# An antibody Fv against a DUF5655 domain-containing protein

A helical methionine lies where the heavy and light chains of this antibody Fv meet on their target, a DUF5655 domain-containing protein from Bacteroidota. Every structure and change in binding described here is computed, and none is measured at the bench.

Target sequence: MVTKVEKHFKNKSENVRKIFDKLLEKVMGIGPVNVYAVKSAIFLKTSSSFLEIKVRKKFVEINFCLGREVNEFPVSKFQRLSKNRVAHTIHIDHPDEIDKQMITWLKEAYLLIN

Starting Fv: VH: DVQLQESGPSLVKPSQTLSLTCSVTGDSVTNGFRSWIRKFPGNRLEYMGYVDHKGKTSYNPSLKSRISITRDTSKNQYYLDLNSVTTEDTATYYCANYLTEYWGQGTLVTVSA VL: DIVLTQSPATLSVTPGNSVSLSCRASQSVFKVLHWYQQKSHESPRLLIKYASKRASGIPSRFSGSGSGTDFTLSINSVETEDFGMYFCQQLLGRHGTFGGGTKLEIK

Numbering runs sequentially along each chain, following no antibody scheme. Binder residues are labelled heavy or light, and all others belong to the target.

That methionine is M28. The light chain covers its helix, from F20 through L24 and E25, while the heavy chain covers the G31–P32 loop and reaches L111 and N114. This starting design is the initial running best.

## Around M28 and the G31–P32 loop

Round 1 pairs heavy L99I in CDR-H3 with light L92E in CDR-L3. The heavy leucine grazes M28 and G29, and the light one grazes L24, M28 and V33 through V35. If you make these mutations, predicted binding drops sharply. The complex cannot be modelled reliably, though a carboxylate could be costly among such nonpolar neighbours.

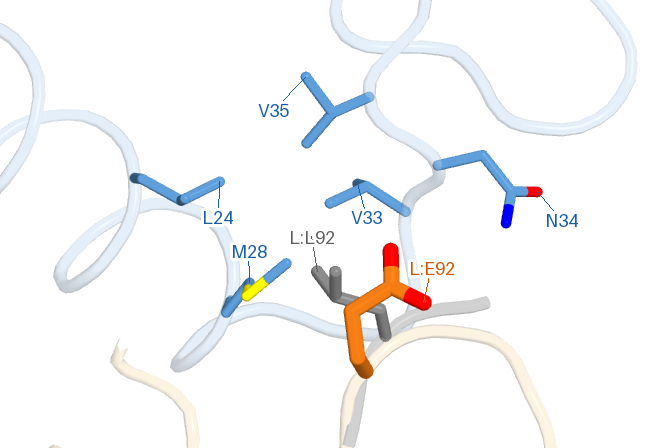
Light L92E is shown near target L24, M28 and V35, with the old side chain gray, the new one orange and target residues blue. In every panel, a dashed line is a polar contact in that particular model; the description keeps to bonds found in a majority of the models.

Round 2 combines heavy F33Y, whose original ring lies on G31 and P32, with light Y50D, where tyrosine rests on E25 and M28. In this variant, the modelled interaction is greatly weakened. Heavy Y33 keeps the loop contacts and hydrogen-bonds to Y110, but light D50 gives up the packing and sits near E25. Repulsion between the two acids is a likely cause.

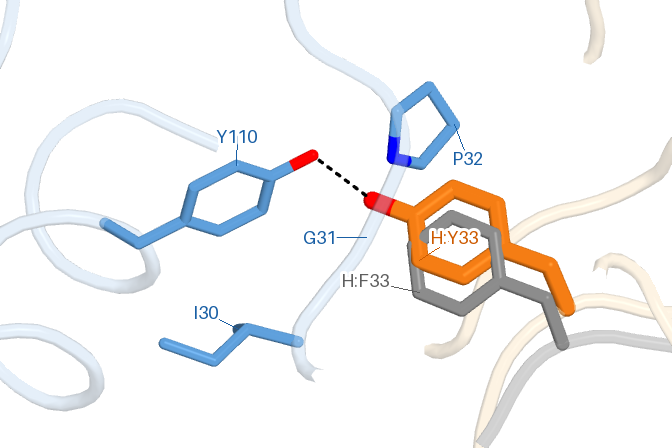
Heavy F33Y is shown with target G31, P32 and Y110.

Round 3 tries heavy L99W, at the edge of M28 and G29, with light F30V in CDR-L1, where phenylalanine nestles among V5, F20, L24 and V35. Introduced into the running best, the pair produces a large predicted loss. No trustworthy placement emerges, so it is only a guess that valine underfills that hydrophobic patch or tryptophan crowds M28.

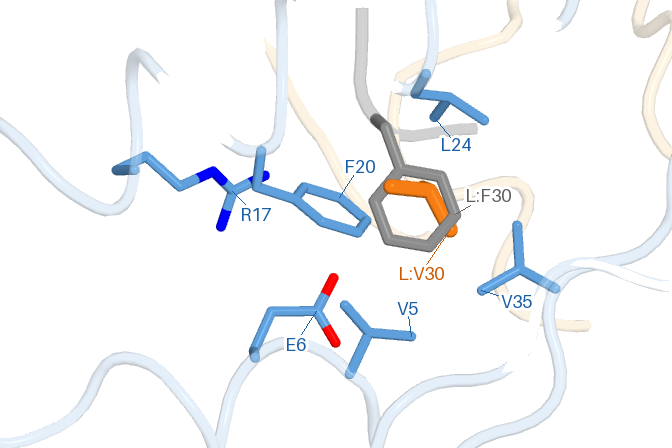
Light F30V is shown with target V5, F20, L24 and V35.

Round 4 makes heavy Y50G, removing a CDR-H2 ring from P32, and heavy L99F, replacing the leucine that skims M28 and G29. With these in place, computed binding falls steeply. Heavy F99 does reach M28, but the glycine makes no lasting contact and heavy F33 slips off G31. Uncovering the loop probably outweighs any gain.

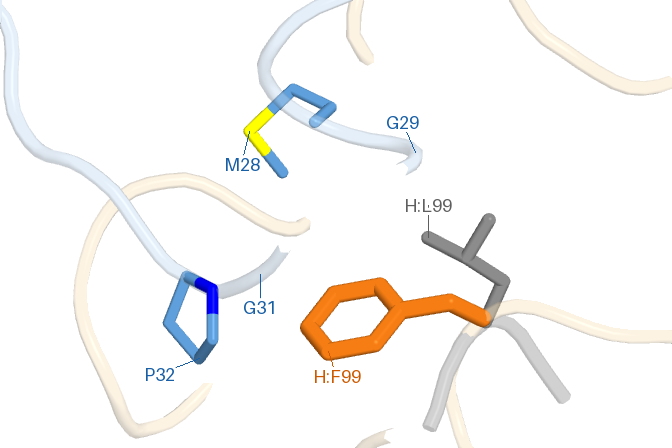
Heavy L99F is shown with target M28, G29, G31 and P32.

Round 5 joins heavy F33L to light Y50D, replacing the rings on the G31–P32 loop and on E25 and M28, respectively. The predicted interaction is much weaker. Heavy L33 holds only P32, and light D50 again faces E25. The aspartate shared with round 2 is the natural suspect, although neither round isolates it.

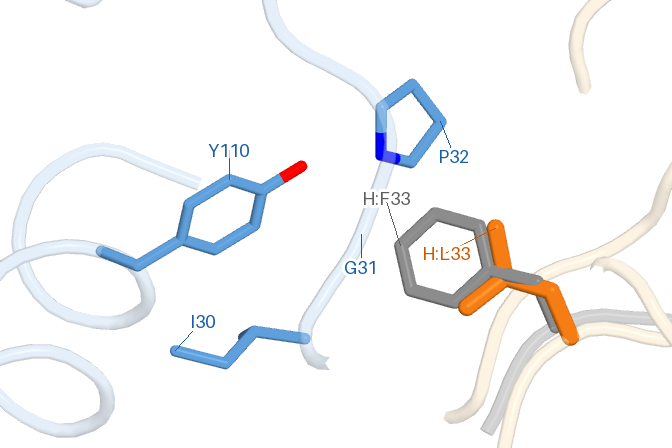
Heavy F33L is shown with target I30, G31, P32 and Y110.

## The L111 helix and the F20 patch

Round 6 brings heavy H53Y, heavy K54N and light F30Y. The histidine leans on L111, the lysine hydrogen-bonds to the backbones of L111 and N114, and the phenylalanine occupies the F20 patch. Together the mutations produce a loss in predicted binding. Heavy Y53 adds packing on I30 and K107 and a hydrogen bond to the I30 backbone, but heavy N54 loses the lysine's bonds and light Y30 leaves F20. Asparagine may simply be too short.

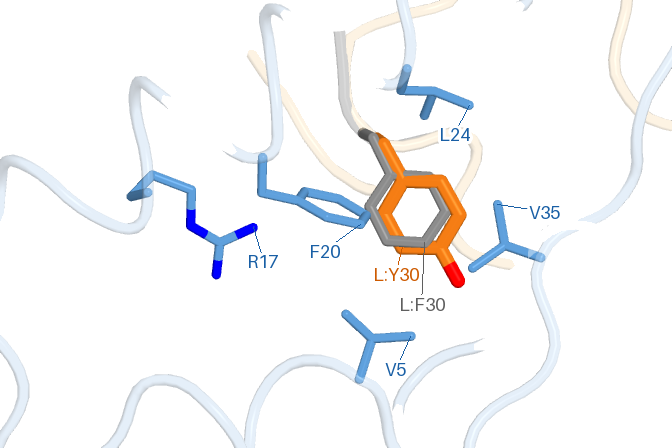
Light F30Y is shown with target V5, F20, L24 and V35.

Round 7 takes heavy F33Y over G31 and P32, light F30Y in the F20 patch, and light K53R at a salt bridge to E25. Make all three, and modelled binding goes down. The packing and salt bridge survive, and heavy Y33 bonds to Y110, so the contacts do not explain the loss.

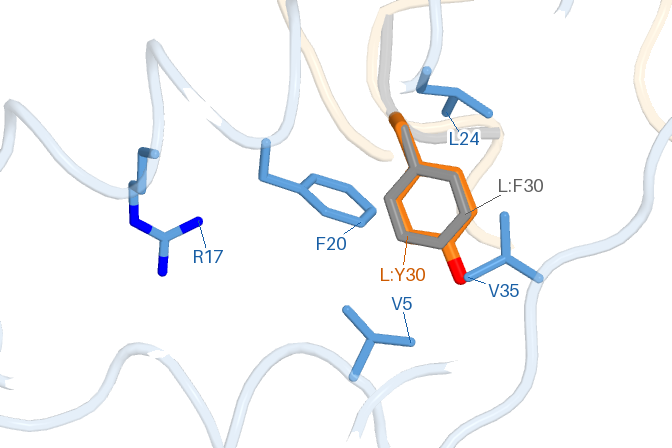
Light F30Y appears among target V5, R17, F20, L24 and V35.

Round 8 combines heavy F33V, heavy H53Y and heavy Y98F. The phenylalanine covers G31 and P32, the histidine touches L111, and the tyrosine spans M28, G31 and P32. In this variant, the predicted interaction is strengthened, and all three mutations pass into the running best. Heavy V33 retains P32, heavy F98 keeps the tyrosine's contacts, and light Y50 gains a hydrogen bond to the E25 backbone. Heavy Y53 bonds to the I30 backbone and lies against I30, K107, Y110 and L111. That broader footing, now with heavy K54 intact, plausibly helps, but the credit cannot be divided.

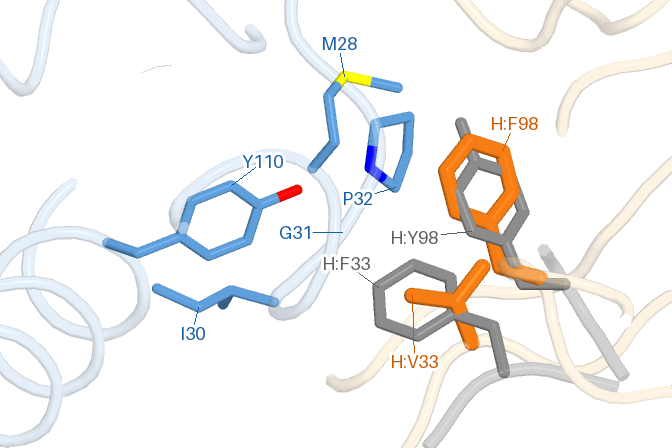
Heavy Y98F and heavy F33V are shown with target M28, G31 and P32.

Round 9 applies heavy Y50K over P32, heavy Y53F at the bond to I30, and light R94Y, where arginine brushes N34. In the running best, these produce a large computed loss. Light Y94 bonds to the T46 and S47 backbones and heavy K50 stays on P32, but heavy V33 leaves it. Heavy F53 retains only packing on I30 and L111, suggesting that the hydroxyl helps seat the ring.

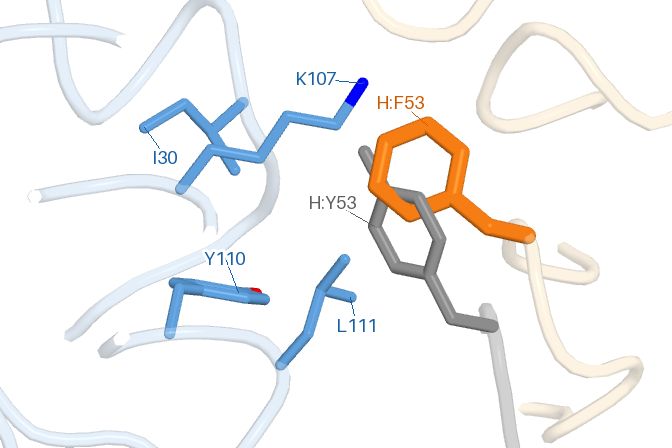
Heavy Y53F is shown with target I30, K107, Y110 and L111.

Round 10 repeats heavy Y53F at the I30 bond, with light F30W in the F20 patch and light K31Q against D21. If you make this set, predicted binding falls a long way. The tryptophan spreads toward E6, F9 and R17 but leaves V35, while the glutamine keeps D21. The I30 bond disappears, as does light Y50's bond to E25. Both the missing hydroxyl and the bulkier ring may contribute.

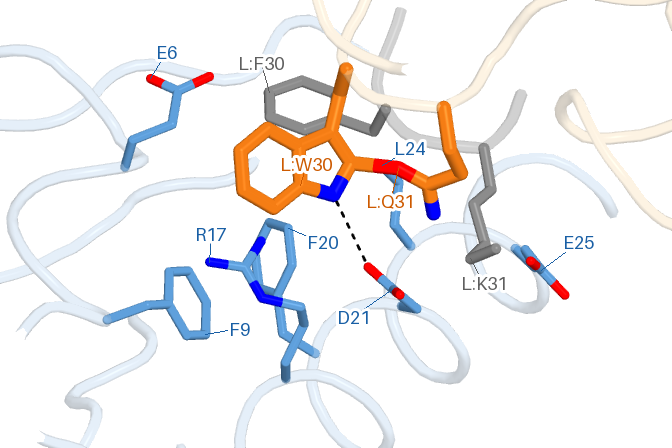
Light F30W and light K31Q are shown with target F9, R17, F20, D21 and L24.

Round 11 tests heavy Y53W between I30 and the L111 helix, light K53R at the E25 salt bridge, and light R94N at a glancing contact with N34. Here the modelled interaction is weakened. The salt bridge persists and light N94 makes no stable contact. Heavy W53 touches only Y110 and L111, and heavy K54 loses its bond to L111. An indole apparently cannot bridge to I30 as tyrosine does.

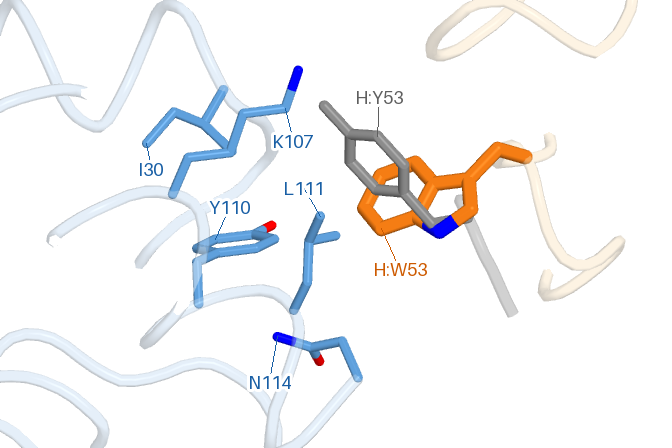
Heavy Y53W is shown with target I30, K107, Y110 and L111.

## The helix face from D21 to M28

Round 12 makes heavy N31Q, light K31R and light Y50N. The asparagine hydrogen-bonds to K107, the lysine rests on D21, and the tyrosine engages E25 and M28. The set produces essentially no net change in predicted binding and is not kept. Heavy Q31 lets go of K107 and light N50 retains only packing on E25, while light R31 gains a salt bridge to E25 that may compensate.

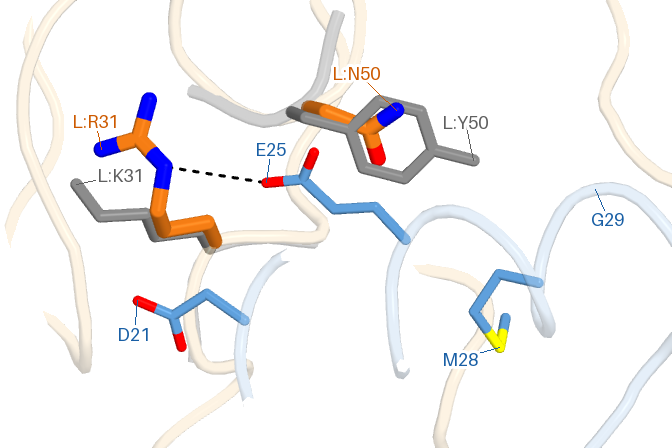
Light Y50N and light K31R are shown with target D21, E25 and M28.

Round 13 pairs heavy L99P, where leucine now just grazes G29, with light V32L, where valine sits on L24 and M28. Make both, and computed binding goes up, so they join the running best. Heavy P99 meets M28, light L32 keeps the valine's partners, and light L92 settles onto V35. A fuller hydrophobic fit, a stiffer CDR-H3, or both could be responsible.

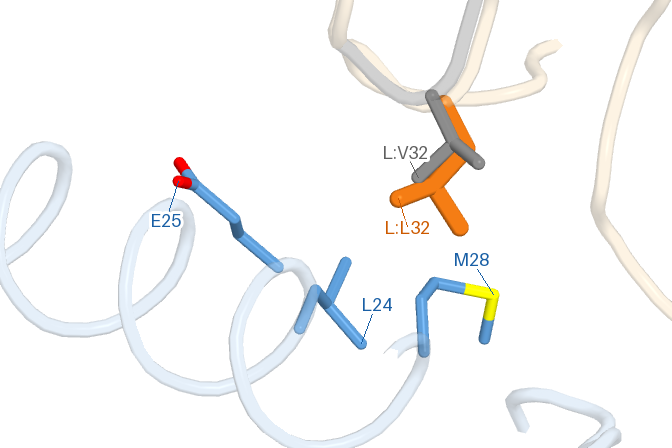
Light V32L is shown with target L24, E25 and M28.

## From I30 to V35 and across to N114

Round 14 introduces heavy Y53L between I30 and the L111 helix, light L32G over L24 and M28, and light G93N, where glycine pairs backbone to backbone with V33. In this variant, the predicted interaction is severely weakened. Heavy L53 holds only L111, light G32 hardly reaches M28, and the V33 bond is gone. Heavy F98 and heavy P99 also leave M28, so several anchors seem to fail together.

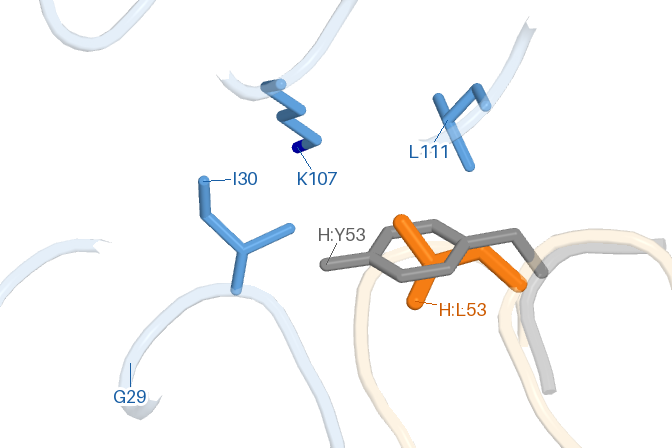
Heavy Y53L is shown with target I30, K107 and L111.

Round 15 uses heavy V33P on P32, heavy P99N on M28, and light F30Y in the F20 patch. These leave modelled binding about level, and the running best stands. Heavy P33 shifts to G31, while heavy N99 and light Y30 keep their predecessors' partners. Light L91 picks up M28 as heavy F98 loses it, perhaps an even trade.

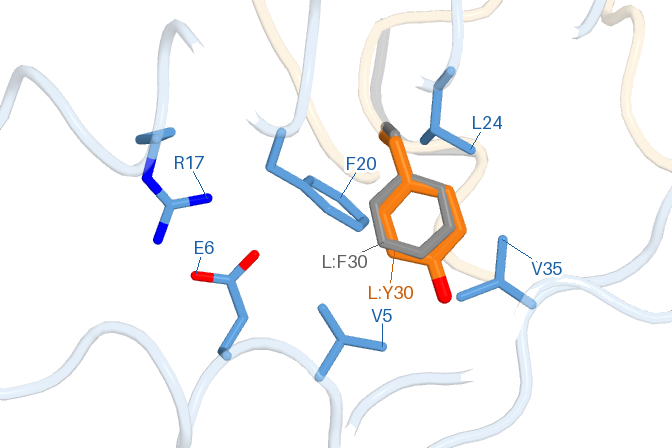
Light F30Y is shown beside target V5, E6, F20, L24 and V35.

Round 16 combines heavy Y50V over P32, heavy K56R at the fringe of N114, and light G93K at the backbone bond to V33. With these mutations, predicted binding drops sharply. Heavy R56 hydrogen-bonds to N114, but the other two positions disengage, heavy N31 loses K107, and heavy P99 loses M28. A new bond at the rim apparently cannot repay those losses.

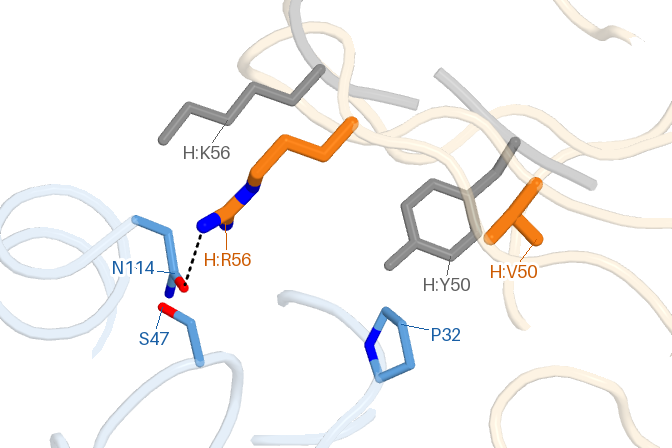
Heavy K56R and heavy Y50V are shown with target P32, S47 and N114.

## The whole interface

The overall best is the round 13 design, carrying heavy F33V, heavy H53Y, heavy Y98F, heavy L99P and light V32L. It is predicted to bind far better than the start, with a confidently modelled interface.

Final Fv: VH: DVQLQESGPSLVKPSQTLSLTCSVTGDSVTNGVRSWIRKFPGNRLEYMGYVDYKGKTSYNPSLKSRISITRDTSKNQYYLDLNSVTTEDTATYYCANFPTEYWGQGTLVTVSA VL: DIVLTQSPATLSVTPGNSVSLSCRASQSVFKLLHWYQQKSHESPRLLIKYASKRASGIPSRFSGSGSGTDFTLSINSVETEDFGMYFCQQLLGRHGTFGGGTKLEIK

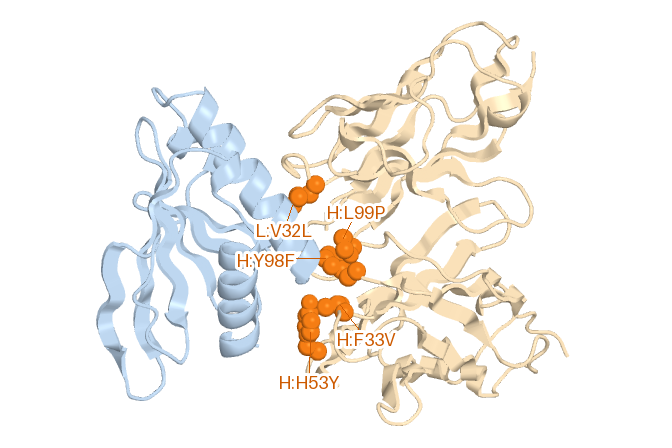
The final complex is shown with the target pale blue, the binder pale orange and side chains that differ from the start as orange spheres.

Because the mutations come in groups, preferences at single positions remain inferences. The predictions favor close nonpolar packing around L24 and M28, supplied by light L32, heavy F98 and heavy P99, although asparagine at heavy 99 is tolerated in one combination. In the F20 patch they favor light F30. Tyrosine there is sometimes tolerated, whereas valine and tryptophan appear only in much poorer variants.

On the heavy chain, they favor tyrosine at position 50 over P32, with a compact residue at 33 alongside. Tyrosine at heavy 53 offers both a ring for the L111 helix and a hydroxyl for the I30 backbone, and heavy K54 has the length to reach the L111 and N114 backbones. Light G93 preserves the backbone pairing with V33, and E25 suits neutral or positive partners such as light Y50 and light K53.

The predictions disfavor acids at light 50 or light 92, stripping the ring from heavy 50, and replacing heavy Y53 or light G93, even in variants that gain new contacts at the edge of the site.